The nanobody in this study covered a largely acidic face of a ubiquitin-like domain-containing protein from Solanoideae, made up of a helix, the strand and loop leading into it, and neighbouring surface residues. All structures were computed, and each outcome reflects a predicted assessment of the interface, not a measured affinity.

Target sequence: MRDALTLLSAGIKKGSTLILRYAPITQIIVTTLSGRRFKLMVESDDTVADVKAAIQEKEGIRFHKQRIIYDGRQLQDHVLLVDCGVQYNSVLSVVLTLCGC

Starting nanobody sequence: QVQLVESGGGLVQAGGSLRLSCAASGSTSSFNYMGWYRQAPGKQREVVATSYSGGITHYADSVKGRFTISRDNDKNTVDLQMNNLKPEDTADYYCRALRFDEDGGRLSYWGQGTQVTVSS

Here is the predicted structure of the unmutated complex.
């Protein structure tokens, strides 16, 4: 939720150092349609696009073919992982888009 | 050790252009990702543009068609050409660079920021 991230940001302007109020997201679990499961190391400031790029690098699934599903919804590319409610070892599904849209 | 230094910010009239540059020092190796984020007063930090390996780029919808990211891996620099600037582009702009290590760990670096102010 934006309010939680805003509170974190608002409390930290001293010396441009951030004070974390949540456990850092350091890894997530990705599953594919074929049943593959693998770990990705991530950071709270990563976007969904960053995750898709990492999946392409690790598994060869083309960036623009990926849709990232978490908690029953498709995540948009520009959204920060922390803003989606993603936590340590959260499971994200990657599925292929039919049209790339 | 690794430091990112942004430059090119300033005050500009609406419709104008600025070019931001970010140089990484303290490393001769290239980064897996380099990109730009911004944060306006009272708002959350948001991604502006990211340059990934393989020529892949991603832009926020609000800047698509107006901003262009470019990266030079030999110099470890990333630039953001900002055209047709609007007052809503006013923000602190931050450079980010990311490197993966051998075991899948991540090394992420942030610059200190450069202020862009767009006046009407």

Residues were numbered sequentially along each chain, not by an antibody convention. In the starting model, the binder's CDR3 lay against target M41 to D46 and reached D50 and E57. CDR1 and CDR2 met the helix around target A49 to A54, with CDR2 extending to F63 and D77, while the framework added contacts at D45, T47 and H78. Each variant carried one binder mutation and was compared with the working design, the best obtained up to that point.

G105N lowered predicted binding. This CDR3 glycine had only grazed target M41, and the variant could not be placed reliably. So small a contact did not explain the loss, although the loop may have depended on glycine's flexibility.

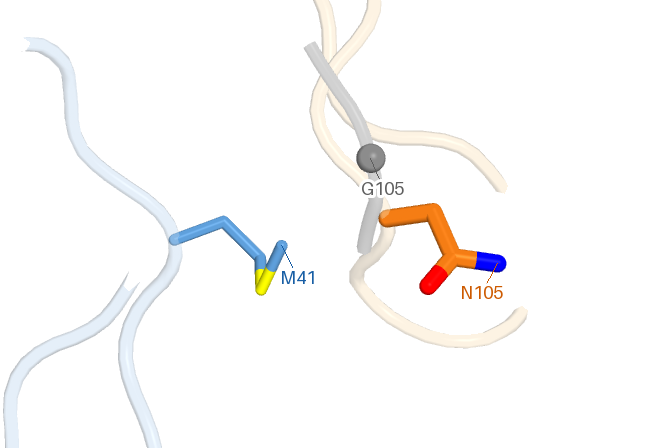
G105N is shown near target M41, with the old side chain gray, the new one orange and target residues blue, as in all close-ups. In every panel, a dashed line is a polar contact in that particular model; some don't hold up in repeat predictions, and the text doesn't count them.

Relative to the working design, R96N greatly weakened the predicted association. The CDR3 arginine had formed salt bridges with target E43, D46 and D50 and a hydrogen bond to the D45 backbone. Short, neutral asparagine probably could not satisfy this acidic cluster, and no dependable binding mode emerged.

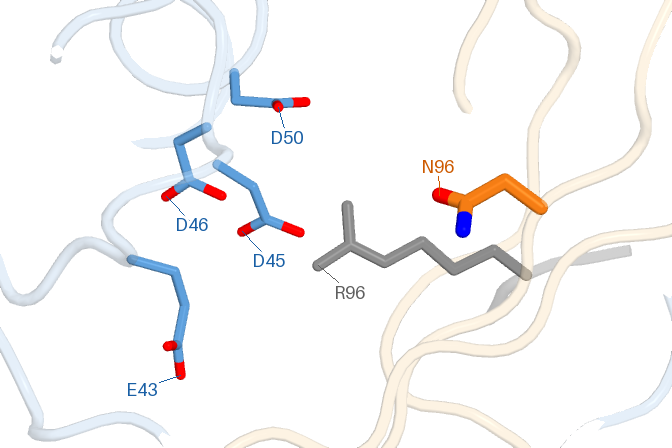
R96N is shown with target E43, D45, D46 and D50.

When Y52R was introduced, predicted affinity fell sharply. The CDR2 tyrosine had rested against target A49, D50 and A53, hydrogen bonding to both the side chain and backbone of D50. The variant's placement was uncertain, suggesting that an opposite charge near D50 was no substitute for the ring and its hydroxyl.

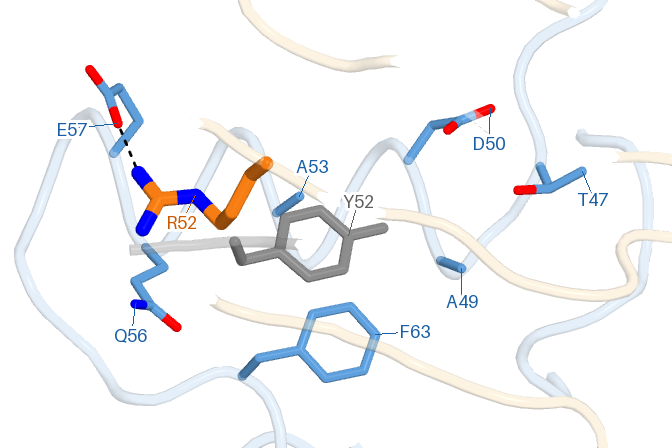
Y52R is shown with target residues including A49, D50 and A53.

R106K reduced predicted binding and left the complex poorly defined. The CDR3 arginine had lain along target M41 and V42, with a hydrogen bond to the M41 backbone and a salt bridge to D46. Lysine retained the charge, so charge alone appeared insufficient here.

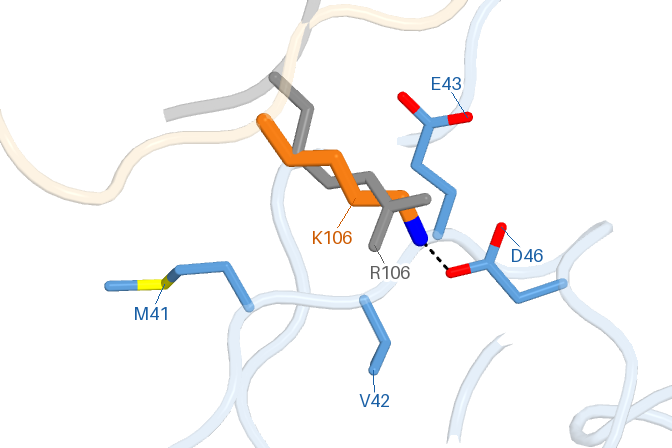
R106K is shown with target M41, V42, E43 and D46.

Compared with the working design, R96G weakened the modelled association severely, again without a reliable placement. Glycine removed the side chain that had bridged three target carboxylates, reinforcing the inference that this arginine anchored the interface.

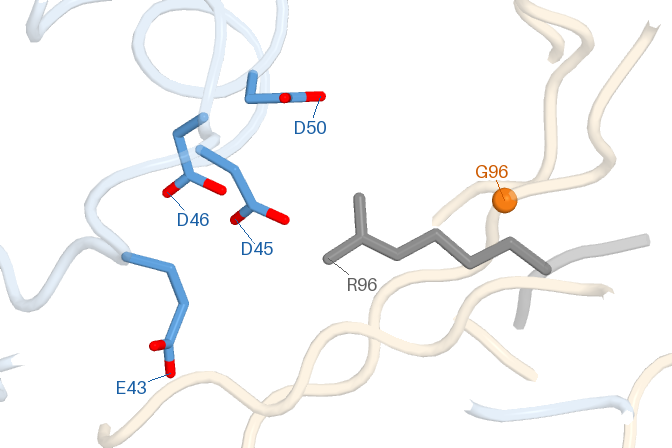
R96G is shown with target E43, D45, D46 and D50.

With I56R in the binder, predicted affinity dropped steeply. The CDR2 isoleucine had made a nonpolar contact with target F63, which a long, charged side chain probably suited poorly. The variant's orientation could not be established.

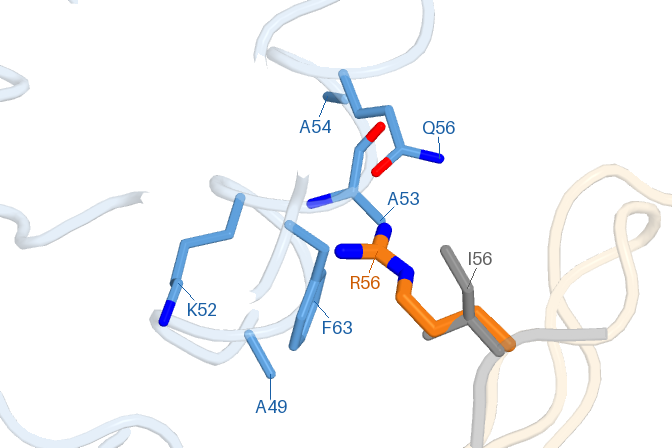
I56R is shown laid onto the earlier design's pose, with target residues including A49, A53 and F63.

G104K kept predicted binding roughly steady. The CDR3 glycine had merely brushed target M41, and the lysine made no consistent contact, as expected of a position at the edge of the interface.

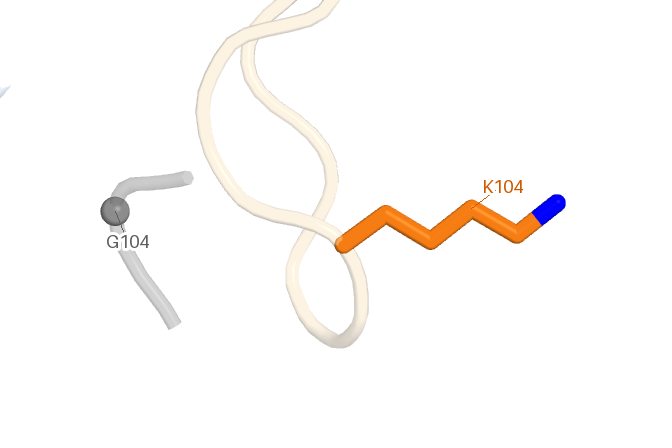
G104K is shown with the old binder laid onto the new pose and no target residue close enough to draw.

Against the working design, H58V greatly strengthened the predicted association. The CDR2 histidine had contacted target A49 and D77; valine kept both and added H78. A compact, nonpolar side chain may have seated better there, although binder Y33 lost its contact with target A53 and its hydrogen bond to the A54 backbone. This variant became the working design.

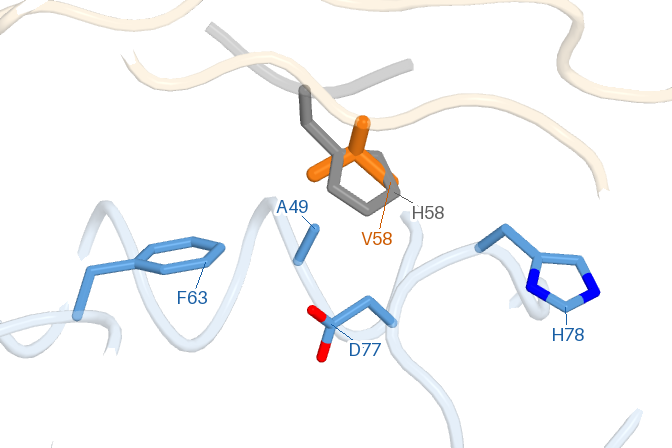
H58V is shown with target A49, F63, D77 and H78.

When R106Y was added, predicted affinity fell sharply, and no trustworthy arrangement was found. Tyrosine could not reproduce the arginine's salt bridge to target D46, but its rigid ring may have been the greater problem beside M41 and V42.

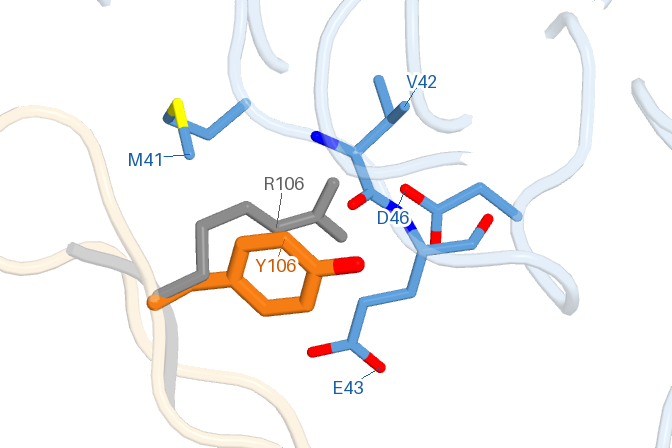
R106Y is shown laid onto the earlier design's pose, with target M41, V42, E43 and D46.

Here R106L raised predicted binding. The salt bridge to target D46 disappeared, but leucine nestled against D46, D50 and A54 while its backbone hydrogen bonded to that of M41, suggesting that shape mattered more than charge. The binder also shifted: its Y33 traded target D50 for A53 and a hydrogen bond to E57, and its V47 reached L80. Binder N32 lost a hydrogen bond to target E57, and R96 its salt bridge to E43. The mutation was carried forward alongside H58V.

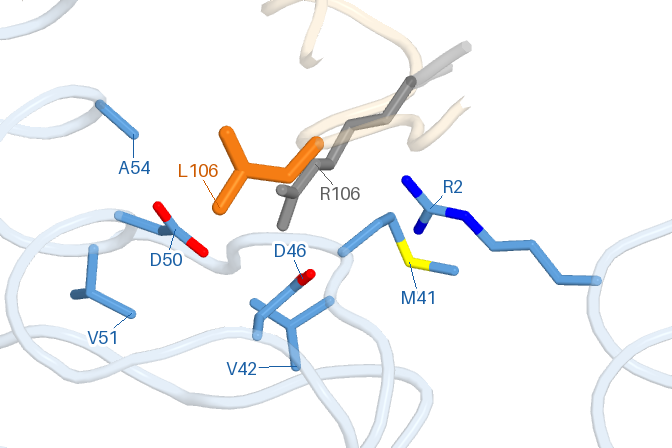
R106L is shown with target residues including M41, V42, D46, D50 and A54.

Relative to this working design, Y52W left the predicted association about the same. Tyrosine's contacts with target A49, D50 and A53 gave way to tryptophan contacts with D45, T47 and L80 in a different binding mode. The variant, which was not retained, therefore did not show that tryptophan fitted the original site.

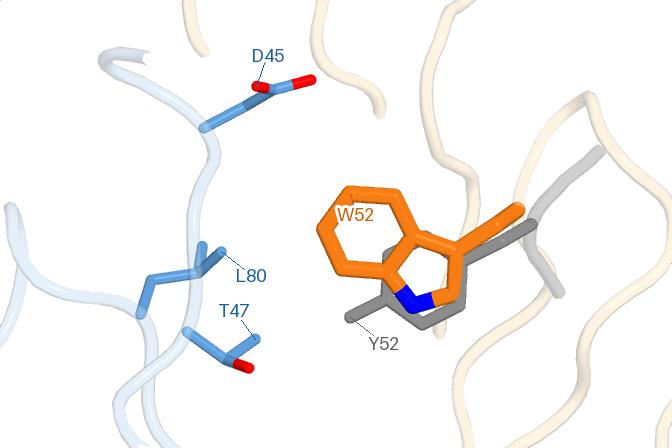
Y52W is shown with target D45, T47 and L80, the old binder laid onto the new pose.

When V58N was introduced, predicted affinity held, and valine was kept. Valine had by then been touching target A49, F63, D77 and H78, whereas asparagine made no lasting contact and the binder docked differently. The contacts did not account for the similar outcome.

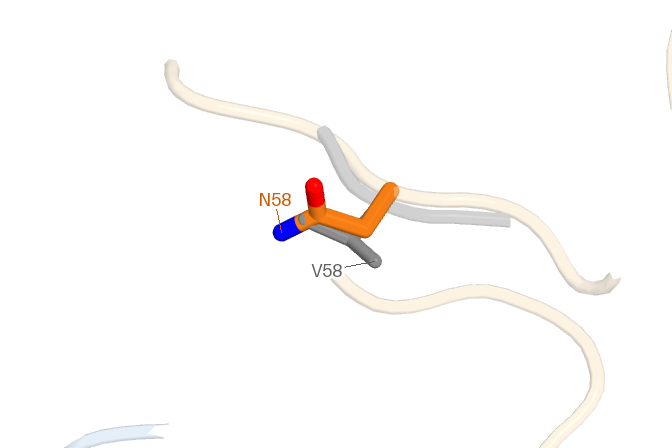
V58N is shown with the old binder laid onto the new pose and no target residue close enough to draw.

L106W lowered predicted binding substantially. Tryptophan met target A53 and A54 but lost leucine's contacts with D46 and D50 and the backbone hydrogen bond to M41. The binder shifted, and recovery of the salt bridge from its R96 to target E43 did not compensate. As with tyrosine, an aromatic ring seemed too bulky here.

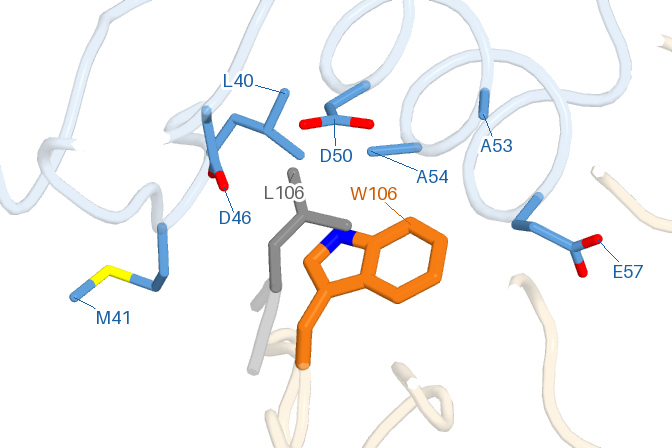
L106W is shown with target residues including M41, D46, D50, A53 and A54.

Compared with the working design, L98M weakened the modelled association. The CDR3 leucine had pressed against target D50, which methionine scarcely reached, so the branched side chain may have filled the space better. Binder V47 and V58 also lost target L80 and F63, respectively, while gains such as the salt bridge from binder R96 to target E43 were not enough.

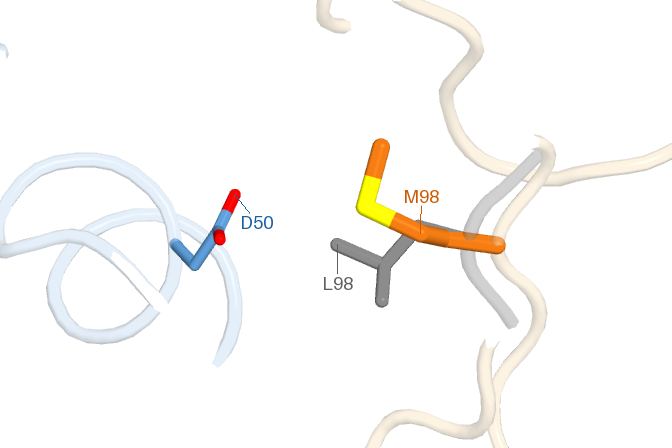
L98M is shown with target D50.

With G104R in the binder, predicted affinity was essentially unchanged. Like glycine, arginine only skimmed target M41. Elsewhere, binder E102 gained a salt bridge to target K58 and binder N32 a hydrogen bond to E57, while binder V58 lost F63. The position again appeared permissive, and glycine was retained.

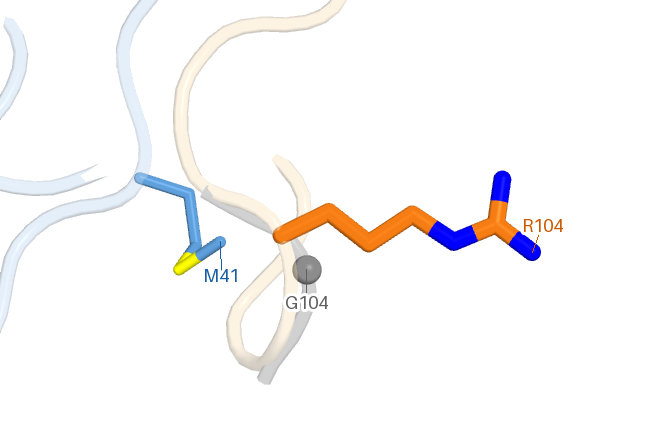
G104R is shown with target M41.

Y33G raised predicted binding. The CDR1 tyrosine had contacted target A53 and hydrogen bonded to E57, whereas glycine made no persistent contact. Binder F100 now reached target A53, so removing the ring may have let CDR3 settle against the helix. This variant became the working design.

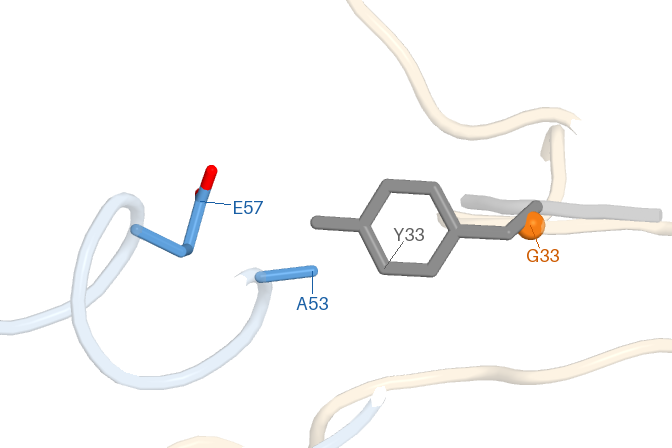
Y33G is shown with target A53 and E57.

Relative to that design, Y52E greatly weakened the predicted association and left the binder's position unresolved. Glutamate removed the ring that had covered target A49, D50 and A53, and probably brought a repulsive charge close to D50.

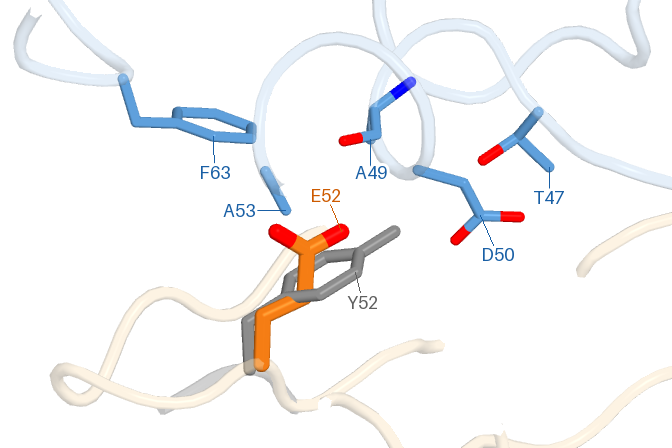
Y52E is shown laid onto the earlier design's pose, with target residues including A49, D50 and A53.

The best design overall combined H58V, R106L and Y33G. It had a confidently modelled interface and was predicted to bind far better than the starting nanobody.

Final nanobody sequence: QVQLVESGGGLVQAGGSLRLSCAASGSTSSFNGMGWYRQAPGKQREVVATSYSGGITVYADSVKGRFTISRDNDKNTVDLQMNNLKPEDTADYYCRALRFDEDGGLLSYWGQGTQVTVSS

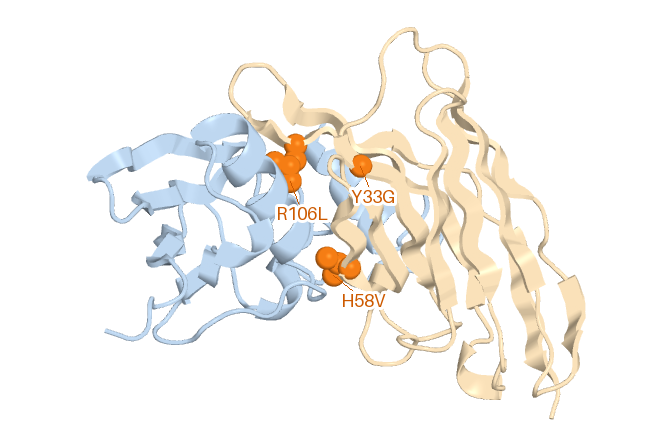
The final complex is shown with the target pale blue, the binder pale orange and side chains that differ from the start as orange spheres.

Overall, the predictions favored a charged anchor surrounded by closely fitting, mostly nonpolar side chains. Binder R96 paired with target D46 and D50, and binder Y52 covered A49, D50 and A53 while hydrogen bonding to D50. Branched aliphatic residues were favored around them: I56 against target F63, V58 against A49, F63, D77 and H78, L98 against D50, and L106 against L40, V42, D46, D50 and A54. Binder F100 on the helix and framework Y37, R45 and V47 near target D45 and T47 also contributed contacts but were not varied.

The predictions preferred glycine to tyrosine at binder position 33 and to asparagine at 105, and tolerated basic residues at 104. Tryptophan at 52 and asparagine at 58 held level only in different binding modes. The changes to avoid were loss of R96, a charge of either sign at 52, arginine at 56, methionine at 98, and lysine or an aromatic ring at 106. Although the target surface was acidic, the models favored positive charge at particular sites, chiefly position 96, over adding it across the interface.